# Designing a minibinder for a Nitratireductor BD-FAE-like protein

The surface to be covered is an exposed β-strand, the loops around it, and a neighbouring helix that displays a tryptophan, an arginine and a tyrosine. It belongs to a BD-FAE-like domain-containing protein from Nitratireductor. All structures and binding effects here are inferred by computation, not observed.

Target sequence: MVIYAHGGGWVKGSRKKVYSLPEWLTARGYVLVAIDYRKVPQTTIDGQVNDLSAAISWVRSNISRYGGDPSRIVLMGHSAGAHLVAMAAARNVAGSVRGVIPNDVQAYDMVAYAGMRGSLGYPYINAFGSDPNDWVRWSPVTYARRGSGFPPHLFLHSGSNGARRKALTNGYANLLKARGARAAVFDGGRYTHGSIARKLGQPGDPATVTIERFLAQVTR

Starting binder, 66 residues: MTLEEREEELIREFRGPFIFIDPVDLRMIVTSARGDELIYELTPSSNDGDSPRNLKPTIVEVRRRR

The predicted pose of the binder on its target:
């Protein structure tokens, strides 16, 4: 089964950001749980991670009633949601999951991002603020450096922001490998930030095929 | 039939449902492939700021597509 976190720069987003995921995944026999979460500034990124953790806990306790298998949970997210699922896994607050699919975000290491770009800028400044301690606190890399036993990850990145997005994604994937986790990266350089999510479920879409293979492997 | 009995009947028919969990509006919607819906109100176990919350669903509506 799949738990999905939508995007929206940590400040926006709704059930509309699921595109073709329900039709695609339910047709393959997966239960799909799409979560909403509280938004910045009404909460912080910690509150959003806690909303995701609470949803995962509910799924684990209740999903078998609805035909889901709580032993076969995969987390997936796009944009801000990709950051949140990576955070939940890195902080070990997701519990036992079979895999994590962060789809297209730069926010794995916000100190490195700020260094490469020269500043946070929009939309990151709205969610992470100007205090570098919060950048450290809300970067998955901070927790993955010390951890072990991470689930398999499949990262996807788009062509947006070119070399920086690729470098940050590969850098985090390589850190997970160094910590003993399986990690793969789909190079979505042909996609925009939006199209890499919007095209999921379309027949013959390479990102879709890659995710289907990963889902089959980790939910065996 | 009671609401809970209608809920259970529809759940037995589900294959690969889509579930939307909304901790902001305190709602959960379970949708079948056919477009049938179970609509729940969510009751949180905690109301403090950034604290983790368990969400307890209570069925409030069952909608069957024709």
């Amino acid at each position: 089964m799949v738990i999905y976190a939508h995007g929206g720069g940590w400040v926006k987003g709704s059930r509309k950001k699921v595109y073709s995921l329900p039709e695609w995944l339910t047709a393959r026999g997966y239960v799909l749980v799409a979560i909403d979460y509280r938004k910045v500034p009404q909460t912080t990124i910690d509150g959003q991670v806690n909303d995701l953790s609470a949803a995962i806990s509910w799924v684990r306790s209740n999903i078998s009633r609805y035909g889901g298998d709580p032993s076969r949970i995969v987390l997936m997210g796009h944009s801000a949601g990709a950051h949140l699922v990576a955070m939940a896994a890195a902080r070990n607050v997701a519990g036992s999951v079979r895999g994590v699919i962060p789809n297209d975000v730069q926010a794995y290491d916000m100190v490195a991002y700020a260094g490469m770009r020269g500043s946070l800028g929009y939309p990151y400044i709205n969610a992470f603020g100007s205090d570098p301690n919060d950048w450290v606190r809300w970067s998955p890399v901070t927790y993955a450096r010390r951890g072990s036993g991470f689930p398999p990850h499949l990262f996807l990145h788009s062509g947006s922001n070119g070399a920086r997005r690729k470098a940050l994604t590969n850098g985090y994937a390589n850190l997970l490998k160094a910590r003993g986790a399986r990690a793969a990266v789909f190079d979505g350089g042909r996609y925009t930030h939006g199209s890499i999510a919007r095209k999921l479920g379309q027949p013959g879409d390479p990102a879709t095929v890659t995710i289907e293979r990963f889902l089959a492997q980790v939910t065996r | 039939m009671t609401l809970e009995e209608r809920e259970e009947e529809l759940i037995r028919e589900f294959r690969g449902p889509f579930i939307f969990i909304d901790p902001v509006d305190l709602r959960m919607i379970v949708t079948s492939a056919r477009g049938d819906e179970l609509i729940y109100e969510l009751t949180p176990s905690s109301n403090d700021g950034d604290s983790p919350r368990n969400l307890k669903p209570t069925i409030v509506e069952v909608r069957r597509r024709r």

The binder's Pro17, Ile19 and Ile21 pair backbone to backbone with the target's Leu32, Ala34 and Asp36. Along the target helix, binder Met28 and Pro57 rest against Trp58, binder Tyr40 hydrogen-bonds to Tyr66, and binder Glu7 and Glu8 form salt bridges with Arg65. Each candidate is made from the best design so far, the incumbent, and compared with it.

## Around the paired strands

What happens if we change binder glycine 16 to serine? Predicted affinity rises sharply, and this candidate becomes the incumbent. The loop glycine only grazes the target, whereas serine sits against target Thr26 and Gly29 and hydrogen-bonds to the Gly29 backbone. That bond plausibly anchors the loop leading into the paired strand.

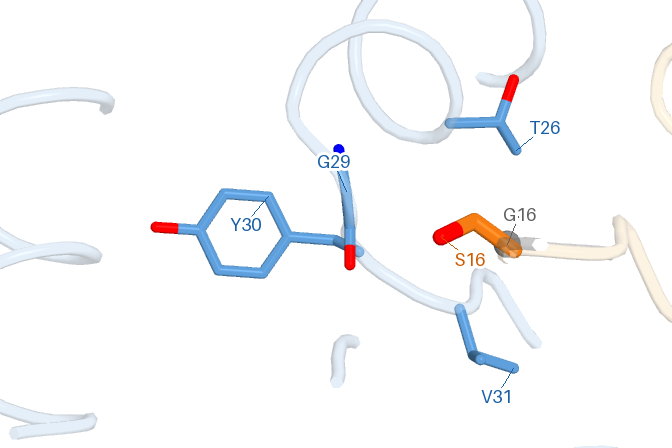
Glycine 16 to serine, with the old residue gray, the new one orange, and target Thr26, Gly29, Tyr30 and Val31 blue. The close-ups each come from a single predicted structure, whose polar contacts are dashed; the discussion ignores those that don't recur across predictions.

What about phenylalanine 20 to glutamate, together with alanine 33 to glutamine? Computed binding goes up, and both are kept. On the first strand, Glu20 gives up contact with target Ala34 and Asp36 but stays against Arg15, which now forms a salt bridge with binder Asp22. Gln33 reaches from a loop to the backbone of target Thr26, where alanine had no stable contact. Either substitution could be responsible.

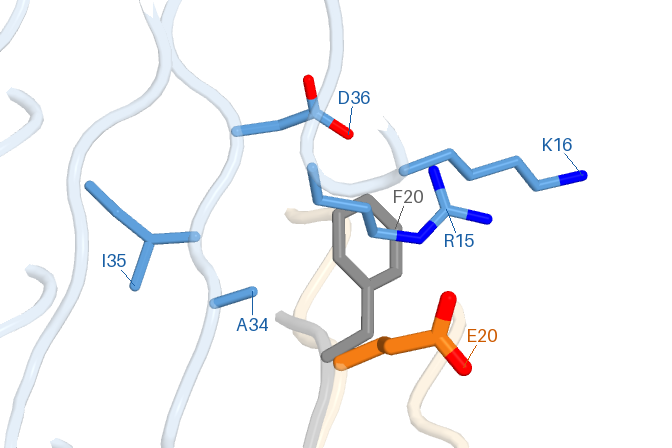
Phenylalanine 20 to glutamate, beside target Arg15, Lys16, Ala34 and Asp36.

Does threonine 43 to isoleucine, on the third strand, make a difference? It is predicted to be neutral, so the incumbent stays. Neither side chain engages the target, and contact shifts elsewhere bring no net gain.

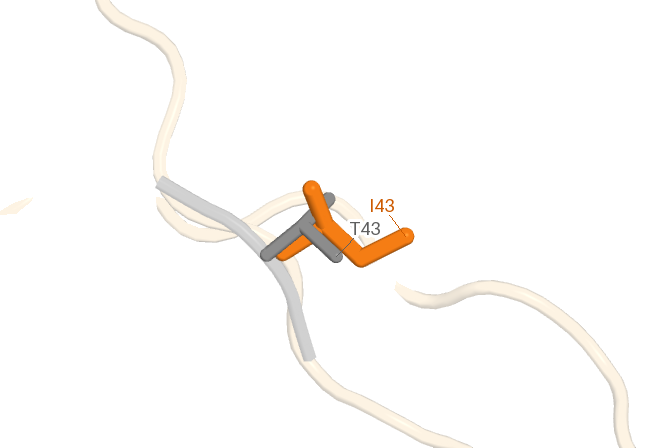
Threonine 43 to isoleucine, with no target residue near enough to draw.

Suppose we change glutamate 7 to arginine and isoleucine 19 to alanine? The predicted effect is strongly negative, and the candidate is dropped. It cannot be placed reliably on the target, so we can reason only from the old contacts. Arginine would put a like charge near target Arg65, while alanine would remove the bulk lying against target Val33 and Tyr66.

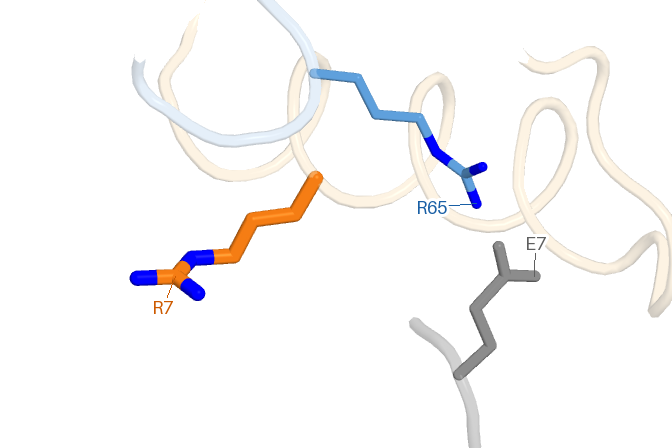
Glutamate 7 to arginine near target Arg65, with the candidate laid onto the incumbent's pose.

## The target helix and nearby loops

How do two loop substitutions, valine 24 to isoleucine and proline 52 to valine, fare? They are predicted to be beneficial and enter the incumbent. Val24 only brushed target Arg38, but the longer isoleucine lies against both Tyr37 and Arg38. Val52 keeps proline's contact with target Ala54, and binder Glu20 gains a salt bridge to Arg15. Fuller packing is a reasonable explanation, though neither substitution is tested alone.

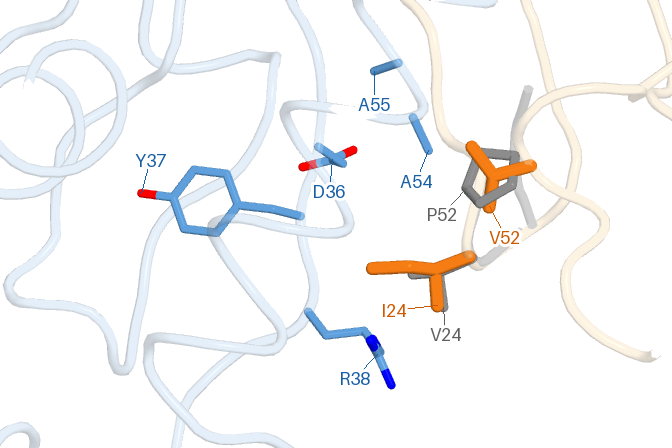
Proline 52 to valine and valine 24 to isoleucine, with target Tyr37, Arg38 and Ala54.

What should we expect from glutamate 7 to aspartate with proline 57 to glutamate? Predicted affinity falls steeply, and neither is kept. Asp7 preserves the salt bridge to target Arg65, and Glu57, on the fourth strand, adds another, plus a hydrogen bond to target Tyr66. However, proline's packing against target Trp58 disappears, as does binder Tyr40's hydrogen bond to Tyr66. The new polar contacts may not repay those losses.

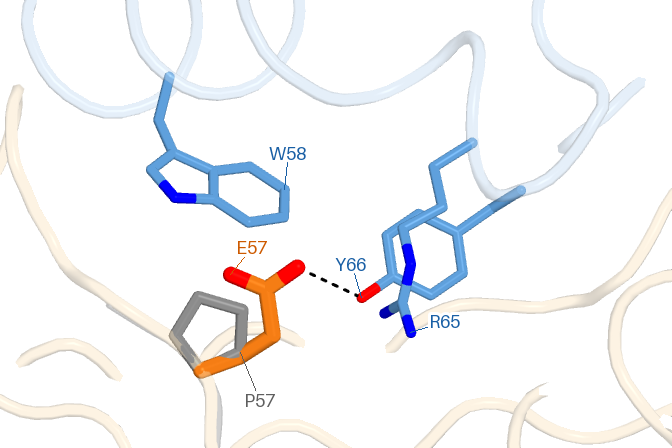
Proline 57 to glutamate, among target Trp58, Arg65 and Tyr66.

And phenylalanine 14 to leucine with leucine 55 to serine, both in loops? By the model, this candidate is more likely to bind, and it takes over as incumbent. Leu14 settles against target Tyr66, where phenylalanine had no lasting contact. Ser55 retains the backbone hydrogen bond to target Trp58 and adds one through its side chain, while binder Leu42 also meets that ring. Smaller residues may simply fit better here.

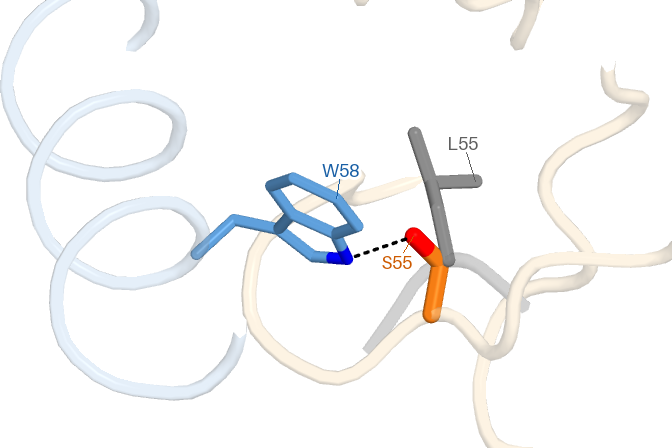
Leucine 55 to serine, next to target Trp58.

What follows from arginine 53 to glutamate plus threonine 58 to glutamate in the binder? Computed binding goes down, so the incumbent stands. Loop residue 53 still lies against target Ala54 and Ser57, but its hydrogen bond moves from target Ser53 to Ser57. Binder position 58 has no stable contact before or after, and the contacts do not readily explain the decline.

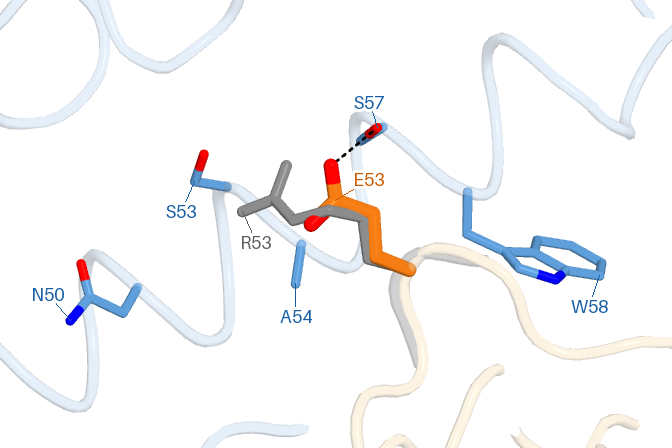
Arginine 53 to glutamate, facing target Ser53, Ala54 and Ser57.

What if arginine 53 to glutamate comes with aspartate 25 to asparagine instead? Predicted affinity is essentially unchanged, and the incumbent remains. Glu53 makes the same exchange of hydrogen bonds, and loop position 25 holds no contact either way. This suggests that Glu53 is tolerable, and that the previous decline involved binder Glu58 or the combined negative charge.

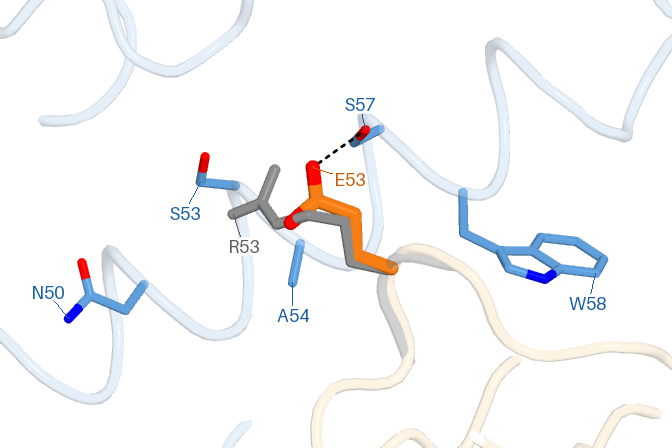
Arginine 53 to glutamate, with target Asn50, Ser53, Ala54, Ser57 and Trp58.

## The aromatic patch and the rim

Where does glutamine 33 to tyrosine, with leucine 42 to valine, take us? The pair is predicted to be strongly deleterious and is discarded. Tyrosine loses glutamine's hold on target Thr26, and the shorter valine on the third strand no longer reaches target Trp58. Binder Ser55 also loses its side-chain bond to that tryptophan, so the cost may come from either site.

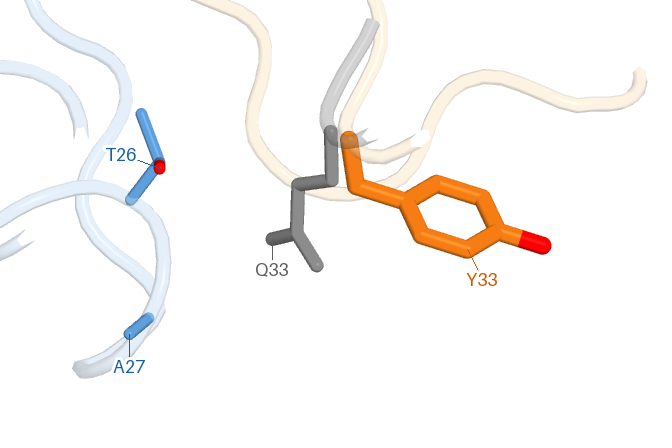
Glutamine 33 to tyrosine, near target Thr26 and Ala27.

How about glutamate 8 to tyrosine and serine 55 to glutamate? The predicted effect is negative, and we keep the incumbent. Tyr8, on the binder's helix, forfeits the salt bridge to target Arg65. Glu55 merely skims target Trp58 and Asn62, without serine's hydrogen bonds. Binder Val52 and Arg53 also lose contact with target Ala54, suggesting that the loop loosens.

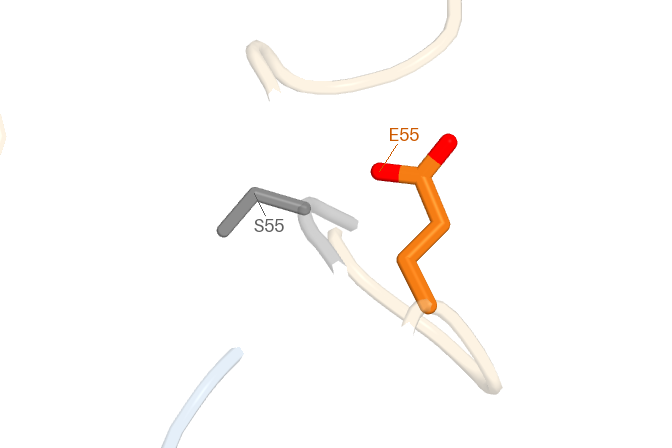
Serine 55 to glutamate, with the old binder laid onto the new pose and no target residue near enough to draw.

What do isoleucine 24 to leucine and tyrosine 40 to isoleucine do? Computed binding drops a long way, and both are set aside. Leu24 still meets target Arg38. On the third strand, Ile40 still touches target Tyr66 but has no hydroxyl to bond with it, and binder Ser55 loses its side-chain bond to Trp58. These missing bonds are the likeliest cause, although Leu24 cannot be cleared.

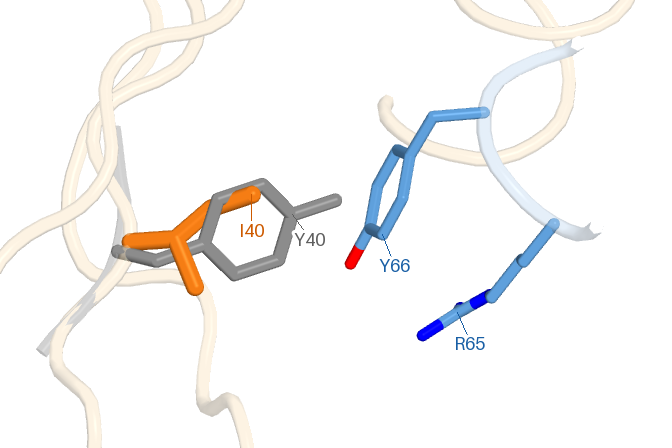
Tyrosine 40 to isoleucine, beside target Arg65 and Tyr66.

## The first strand and the binder's loops

What if we return serine 16 to glycine while changing arginine 53 to glutamate? The model makes this candidate less likely to bind, and it is not adopted. Gly16 loses the hydrogen bond to target Gly29, while Glu53 again bonds to target Ser57. Since serine helped on its own and Glu53 appeared in a neutral candidate, losing the serine probably matters more.

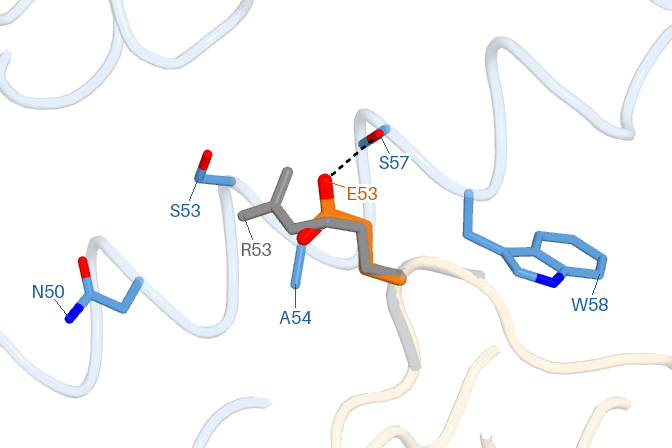
Arginine 53 to glutamate, shown against target Ser53, Ala54 and Ser57.

How does the binder respond to isoleucine 19 to methionine with valine 52 to glutamine? Predicted affinity falls sharply, leaving the incumbent in place. No dependable bound arrangement emerges. Flexible methionine may fit against target Val33 and Tyr66 less well than β-branched isoleucine, which favors strands, and polar glutamine may suit target Ala54 less well than valine.

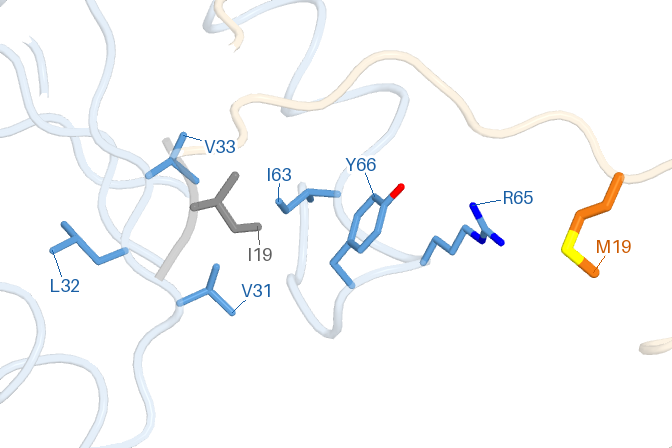
Isoleucine 19 to methionine near target Val33 and Tyr66, with the candidate laid onto the incumbent's pose.

What comes of leucine 14 to phenylalanine with arginine 53 to histidine? The predicted effect is large and negative, so neither is retained. Phe14 does touch target Tyr66 here, as leucine did. His53 bonds to target Ser57 but gives up arginine's contacts with Ser53 and Ala54, and binder Ser55 loses its side-chain bond to Trp58. A poorer loop fit could explain this, but phenylalanine may contribute too.

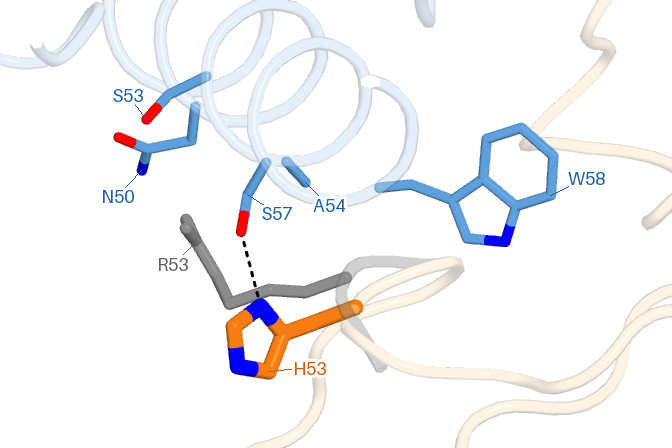
Arginine 53 to histidine, with target Ser53, Ala54, Ser57 and Trp58.

## The whole interface

The best design carries Leu14, Ser16, Glu20, Ile24, Gln33, Val52 and Ser55. Its predicted binding is far better than the starting design's, and its interface is modelled with confidence.

Its sequence: MTLEEREEELIRELRSPFIEIDPIDLRMIVTSQRGDELIYELTPSSNDGDSVRNSKPTIVEVRRRR

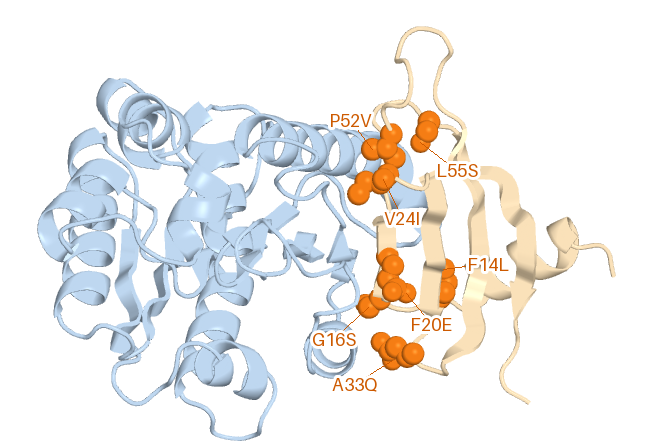
The whole complex, with the target pale blue, the binder pale orange, and side chains that differ from the start as orange spheres.

So what does this target want? The predictions favor backbone pairing through binder positions 17, 19 and 21, with isoleucine at 19 against target Val33 and Tyr66. They favor hydrophobic cover for target Trp58 and Tyr66 from binder Leu14, Met28, Leu42 and Pro57, accompanied by hydrogen bonds from the hydroxyls of Tyr40 and Ser55.

At the rim, the clearest evidence supports serine at binder position 16. Paired substitutions also point to glutamine at 33, branched hydrophobic residues at 24 and 52, and acids at 7, 8 and 20 facing the target's arginines.

The predictions disfavor candidates that replace Ile19, put glutamate at 55 or 57, or remove the hydrogen bonds and packing around the target's Trp58 and Tyr66, although each of these warnings rests on substitutions made in pairs.